# Reading an antibody interface with the mRNA interferase PemK

The target, PemK from Gammaproteobacteria: MVKFHPKKGTLLCCDFSVGFKAPEMVKIRPVVVVSPKLPGRPELCTVVPISSVEPTPLQQYHHKMNIDSLTPRLQQTDCWAKCDMIYTVALERLDRLREKEKSGKRVYLSKQITKEDLQAIEIAILNGLGLKKFLG

The starting antibody Fv: VH: EVQLVQSGAEVKKPGESLKISCKGSGYTFTNYGIGWVRQMPGKGLEWMGIIYLDDLDIRYSPSFQGQVTISADKSITTAYLQWSSLKASDTAMYYCARFRITIRRATLHWGQGTLVTVSS VL: DIVMTQTPLSSPVTLGQPASISCRSSQSLDDIVDFEHLYWLQQRPGQPPRLLIYEADIRDSGVPDRFSGSGAGTDFTLKISRVEAEDVGVYYCMQTLKEPVTFGGGTKVEIK

Computed backbone of the complex, before any changes:
Amino acid sequence: MVKFHPKKGTLLCCDFSVGFKAPEMVKIRPVVVVSPKLPGRPELCTVVPISSVEPTPLQQYHHKMNIDSLTPRLQQTDCWAKCDMIYTVALERLDRLREKEKSGKRVYLSKQITKEDLQAIEIAILNGLGLKKFLG
Amino acid sequence: EVQLVQSGAEVKKPGESLKISCKGSGYTFTNYGIGWVRQMPGKGLEWMGIIYLDDLDIRYSPSFQGQVTISADKSITTAYLQWSSLKASDTAMYYCARFRITIRRATLHWGQGTLVTVSS
Amino acid sequence: DIVMTQTPLSSPVTLGQPASISCRSSQSLDDIVDFEHLYWLQQRPGQPPRLLIYEADIRDSGVPDRFSGSGAGTDFTLKISRVEAEDVGVYYCMQTLKEPVTFGGGTKVEIK
């Protein structure tokens, strides 16, 4: 379980299974942290989800993740950040991503995405919010 | 200790209404979903639906949509399963189950069951 | 709905011998976060169901190590390495990947 606000660009797991309704995100999913720690909000974090389903059509608010940003399990498939799906969640919904070792043991990992991916995600967020005019 | 205590056995006639209860203790009631499972005599388990207790979202199995009402009262940590008009085919054991899947663990605890008998 | 198919329907077993129960789902139960959304339940005669195994292969607290789960995707197995008298009952697989939650039809384990 995450105890402190993670750094922007951290790849984590988020539990959307309680309190969310389709077509909102309603499953446990990988996410990227897209907010810094803000004054007066010590237990909230803003994230965007990662999907293994290729969007058709690909929109300006989608971003295909670089393999170098992903943990080993996620590298086995193509992943897209869905940057129109912006969620502010409690830190208690966040945990590290997990991997299953050959022995069956579960281990927990986090990872910083590449700077390139973070920048692309930030641009995709502005497109998803209809704020393209701020991209210059 | 997590406990789910269900109301006692019921003997009813067709056409009567019924509301059975499931009282939870030993955990924060609103952080979990309470599901209802039917088991007809000599048969397997059937999922009826669930109430998510943070926002009182209720989701029914298609087979039970419109057949029962699921509800909860957060103030007394109790979930309910309710029929407006019982049928003989409603004769079954009914279980509540506290259901929470987290990133690190699943928890699933069962009530003791409520036997409902519907006969003329 | 995800259909869960269990075999066998009945498994009479000599005390101390192994038992093996198969469960097949109509869709993969894996998730991209490495979750197998497959559970095994035990229901002893006259009792409510009891969680044995979650995530296909993790024993719940207090479950004897003679119970083991395996499998991924659509094919899962529960094994009892040495059946004891207290293991008599009906065993169910259950999936939670998609609502509605669905169960296998059950496998009755009994001593012959």

The site is rich in basic residues. CDR-H3 and CDR-L1 meet over C13 and I28, with CDR-L1 continuing across P30 to R73 and L74. CDR-L2 faces R98 and R106, while CDR-H2 lies against the loop carrying F20 and K21.

Binder residues are marked H: (heavy) or L: (light), target residues have no prefix, and numbering is sequential along each chain. All structures and outcomes here are predictions from a structural model, unverified by experiment.

## 1. H:I103T and L:E55K

H:I103 in CDR-H3 rests against C13, C14, I28 and D95, and L:E55 in CDR-L2 forms salt bridges with R98 and R106. After both changes, the predicted interface is far less stable, so the start remains the running best.

The model cannot place this candidate reliably. Threonine offers less hydrophobic surface, and lysine brings positive charge toward arginines; either or both could be responsible.

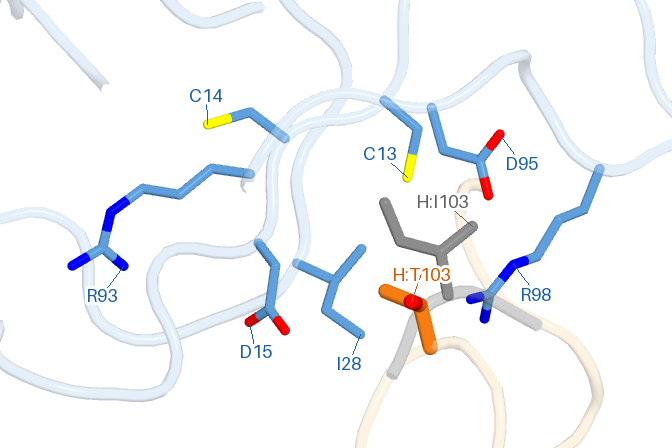
H:I103T beside C13, C14, I28 and D95, with the old side chain gray, the new one orange and target residues blue. Dashes in these pictures mark polar contacts in a single prediction; only those that persist from model to model count as bonds in the text.

## 2. L:D31G

L:D31 in CDR-L1 pairs with R29. As I read the prediction, glycine here is a loss for binding.

No dependable pose emerges. Removing the carboxylate and loosening the loop are both plausible costs.

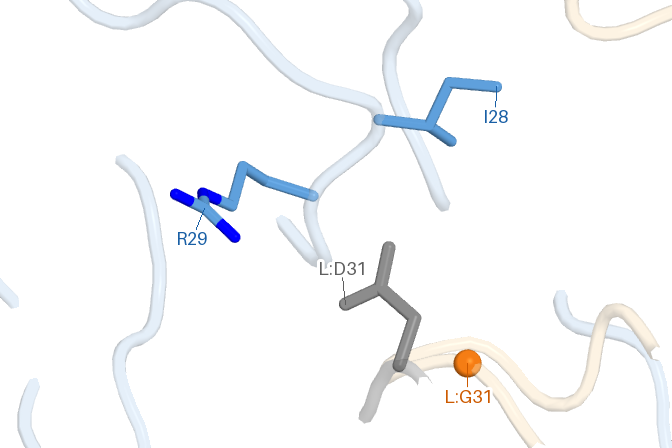
L:D31G beside I28 and R29.

## 3. L:F35Y

L:F35 in CDR-L1 lies against I28 and R98. When tyrosine is modeled, the complex is essentially unaffected, and phenylalanine stays.

The ring keeps the same partners, suggesting that the hydroxyl adds little.

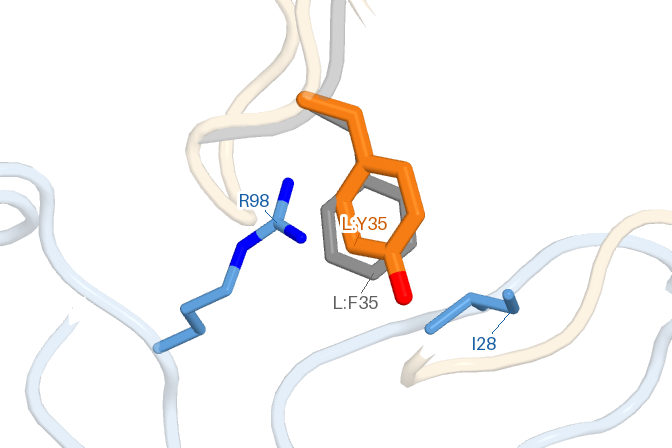
L:F35Y with I28 and R98.

## 4. L:D34N

L:D34 in CDR-L1 forms a salt bridge with R73 and hydrogen bonds with R98 and the K100 backbone. With asparagine, predicted engagement improves, and this candidate becomes the running best.

L:N34 packs against R73 and R98 and hydrogen-bonds to the R98 backbone. An amide can donate hydrogen bonds as well as accept them, which may suit this strand. CDR-H3 also adjusts and could contribute: H:I103 gains a backbone hydrogen bond to D15, H:R100 loses its salt bridge there, and H:R104 no longer sits near the like-charged R96.

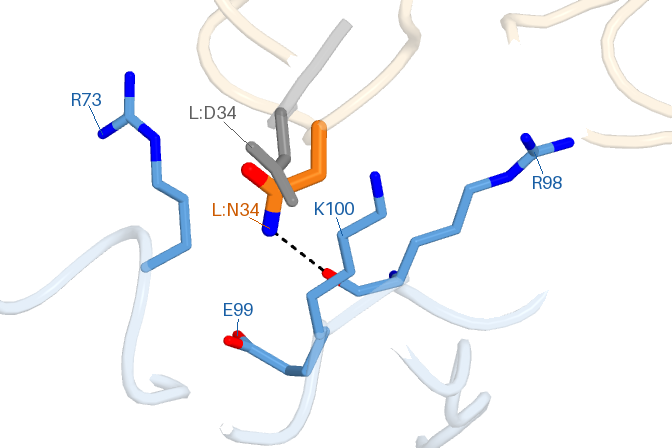
L:D34N among R73, R98 and K100.

## 5. H:D55S

In the running best, H:D55 in CDR-H2 forms a salt bridge with K21. By comparison, serine produces tighter predicted binding and is carried forward.

H:S55 only grazes F20 and K21, so the contacts do not explain the gain. Perhaps it eases repulsion among the neighboring binder aspartates.

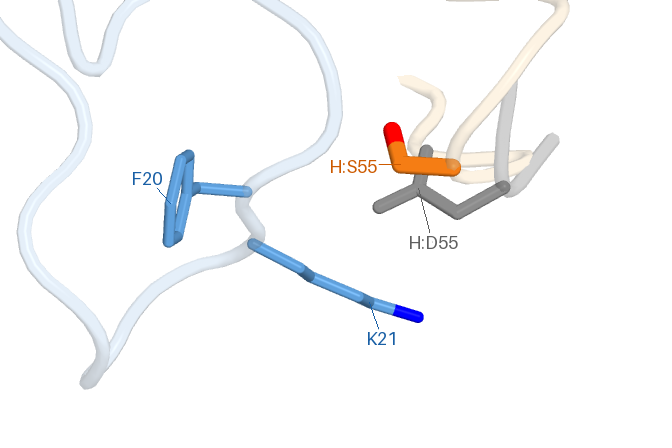
H:D55S near F20 and K21, with the old binder laid onto the new pose.

## 6. L:I32A

L:I32 in CDR-L1 nestles against P30, S52 and L74. The alanine candidate shows a large loss in predicted affinity.

Its methyl group only skims R29, R73 and L74, probably leaving empty the space that isoleucine fills.

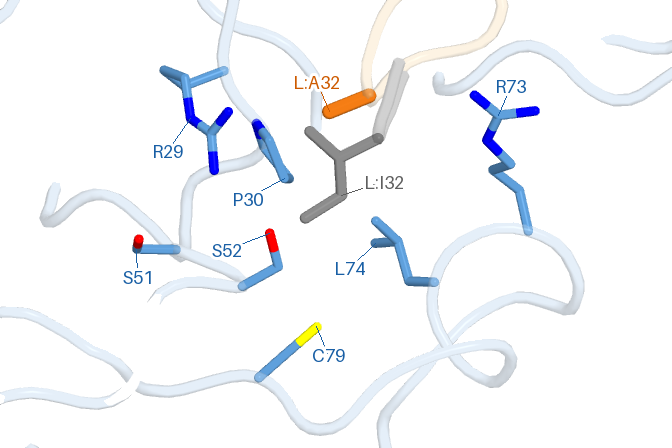
L:I32A among R29, P30, S52 and L74.

## 7. H:R100E

In the running best, H:R100 in CDR-H3 again pairs with D15, while hydrogen-bonding to S17 and touching V18. After the change to glutamate, the modeled interface is less stable.

H:E100 holds no lasting contact, and H:I103 loses C14, although H:Y32 picks up V18. An acid is presumably a poor partner for D15.

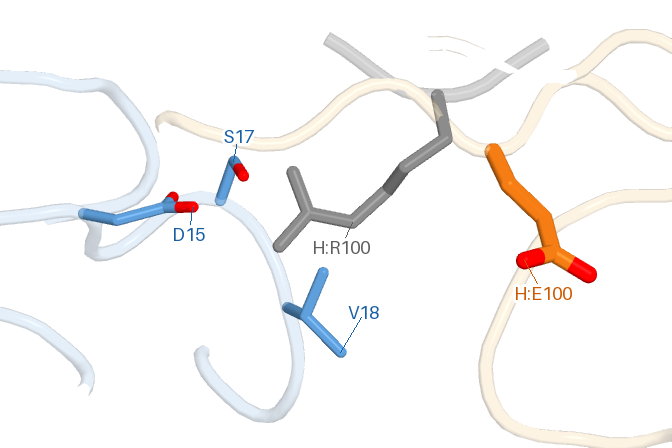
H:R100E with D15, S17 and V18.

## 8. L:D30Q

L:D30 in CDR-L1 now has a salt bridge with R73. I read glutamine here as a predicted loss for binding.

L:Q30 merely brushes R73, apparently giving up the charge pair without useful packing in return. Elsewhere, L:N34 gains a hydrogen bond to R73, and H:N31 replaces H:R100 against V18.

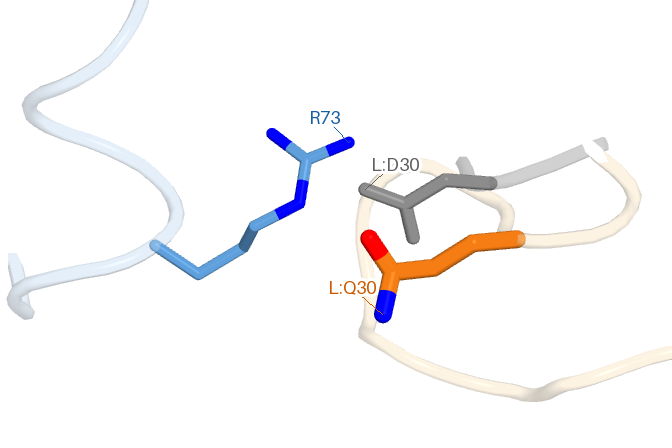
L:D30Q beside R73.

## 9. L:D30L and L:I58W

L:D30 pairs with R73, and L:I58 in CDR-L2 leans on R106. When the changes are modeled together, the complex is stabilized, and both join the running best.

Leucine packs against R73 and tryptophan against R106. Arginine offers an aliphatic stem and a flat guanidinium group, which may suit such partners. Leucine could supply packing that glutamine lacks, or tryptophan could outweigh a cost at L:30; this candidate cannot separate the two.

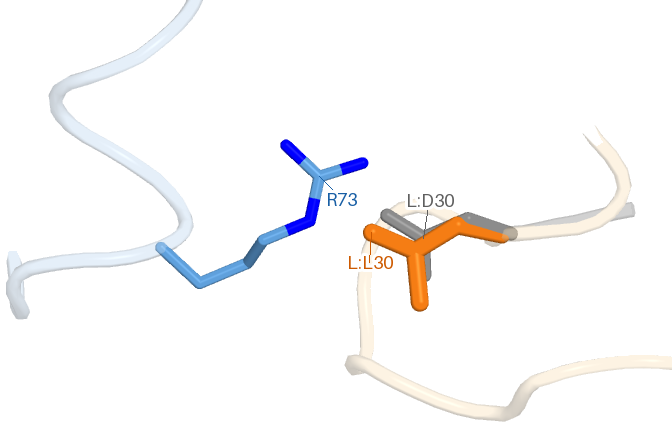
L:D30L beside R73.

## 10. H:R100Y

H:R100 still engages D15, S17 and V18. With tyrosine, computed engagement falls below that of the running best.

The ring finds no stable partner, and H:I103 loses C14 while L:F35 gains I28. Since neutral and acidic replacements both fare worse, arginine's positive charge and reach probably matter.

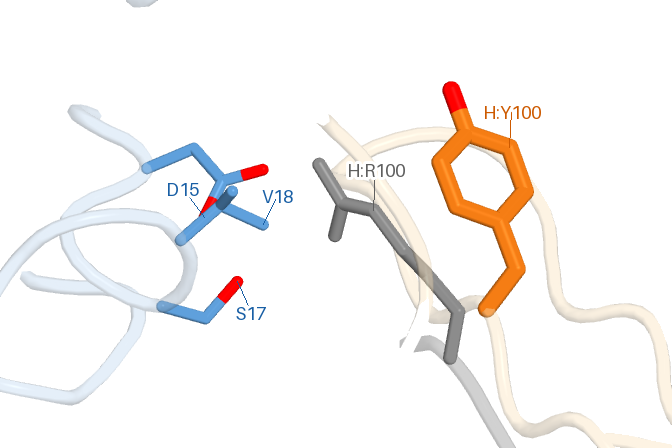
H:R100Y with D15, S17 and V18.

## 11. H:S55Y and L:I32W

H:S55 lightly touches F20 and K21, whereas L:I32 sits among R29, P30, S51, S52 and L74. Compared with the running best, the pair produces far looser predicted binding.

Both rings add contacts. H:Y55 hydrogen-bonds to the G19 and F20 backbone, and L:W32 extends to I50, T77 and C79. However, L:V33 loses C13 and I28, and H:D54 loses its hydrogen bond to G19. I suspect the bulk displaces these neighbors, though neither change can be blamed alone.

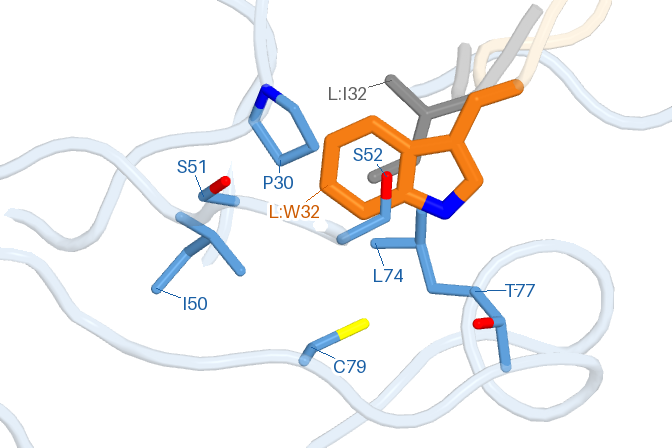
L:I32W among P30, I50, L74, T77 and C79.

## 12. L:N34R

L:N34 touches R73 and R98 and hydrogen-bonds to the R98 backbone. The arginine candidate shows a large drop in expected affinity.

L:R34 bonds to the R73 backbone and lets go of R98. Meanwhile, L:L30 and L:D31 lose R73, and L:I32 loses L74. A long cation between target arginines seems to unsettle much of CDR-L1.

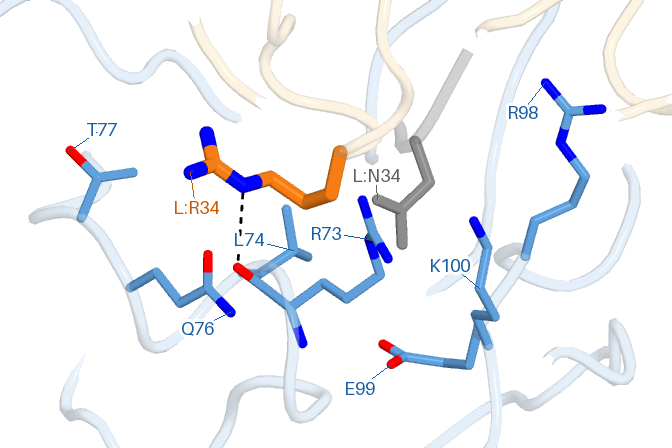
L:N34R among R73, L74, R98 and K100.

## 13. L:E55A

L:E55 bridges R98 and R106. With alanine, the predicted interface is about as stable as before, and glutamate stays.

L:A55 scarcely reaches R106, and H:I103 loses C14. The salt bridges appear to bring little net benefit, perhaps because desolvation offsets their attraction. This does not tell us whether the lysine in candidate 1 would be tolerated alone.

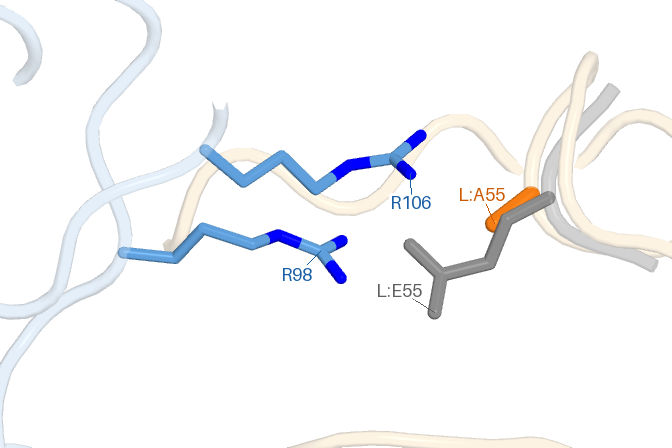
L:E55A with R98 and R106.

## 14. H:A106S

H:A106 in CDR-H3 has no persistent contact with the target. To my eye, the modeled change is a non-event for binding, and it is not kept.

Serine finds no partner either, which probably explains the indifference, although L:F35 picks up I28.

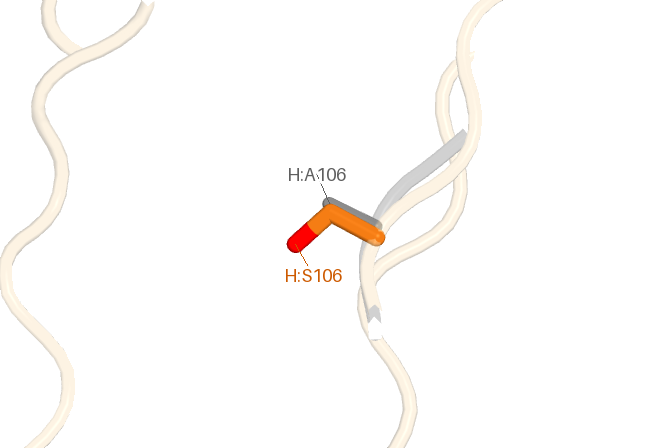
H:A106S, with no target residue close enough to be drawn.

## 15. H:T102V

H:T102 in CDR-H3 makes only glancing contact with D15 and I28. When valine is modeled, the complex is destabilized.

Valine touches the same residues just as lightly. H:I103 loses C14 and L:F35 gains I28, but each shift also occurs in a neutral candidate, so the contacts leave this result unexplained. The hydroxyl may help shape the loop.

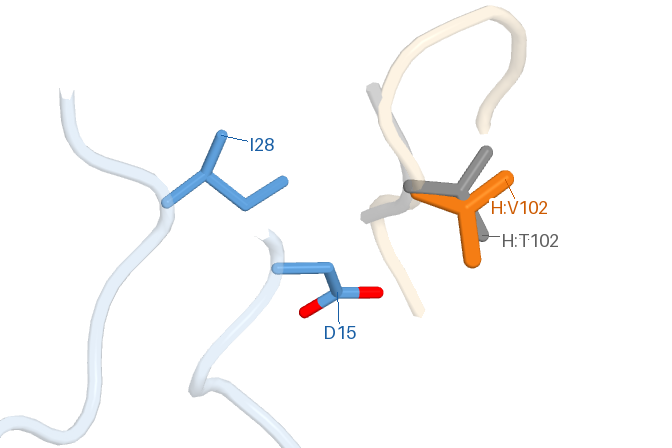
H:T102V near D15 and I28.

## The best design and what PemK wants

Candidate 9 is the overall best, carrying H:D55S, L:D30L, L:D34N and L:I58W. It has a confidently modeled interface and is predicted to bind far better than the start.

Its sequence: VH: EVQLVQSGAEVKKPGESLKISCKGSGYTFTNYGIGWVRQMPGKGLEWMGIIYLDSLDIRYSPSFQGQVTISADKSITTAYLQWSSLKASDTAMYYCARFRITIRRATLHWGQGTLVTVSS VL: DIVMTQTPLSSPVTLGQPASISCRSSQSLLDIVNFEHLYWLQQRPGQPPRLLIYEADWRDSGVPDRFSGSGAGTDFTLKISRVEAEDVGVYYCMQTLKEPVTFGGGTKVEIK

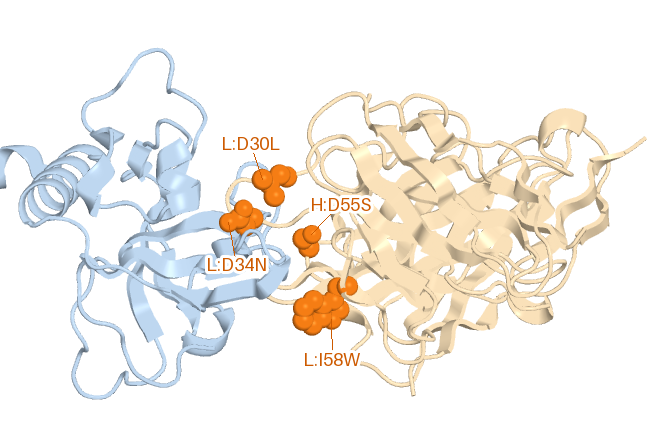
The final complex, with PemK pale blue, the binder pale orange and side chains that differ from the start as orange spheres.

The predictions favor a closely fitted aliphatic center, with L:I32 against P30, S52 and L74, and L:V33 and H:I103 over C13 and I28. Of these, only L:I32 is tested alone. Around that center, they favor arginine at H:100 facing D15, a compact amide at L:34 for the R98 backbone, aspartate at L:31 and threonine at H:102. Serine is preferred to aspartate at H:55, and L:L30 and L:W58 are favored as a pair against R73 and R106. There is latitude for L:F35Y, L:E55A and H:A106S.

They argue against shrinking L:I32, putting arginine at L:34 or glutamine at L:30, and combining either H:S55Y with L:I32W or H:I103T with L:E55K. Although the site is basic, several binder acids appear dispensable, so a salt bridge alone is weak evidence that a residue is needed.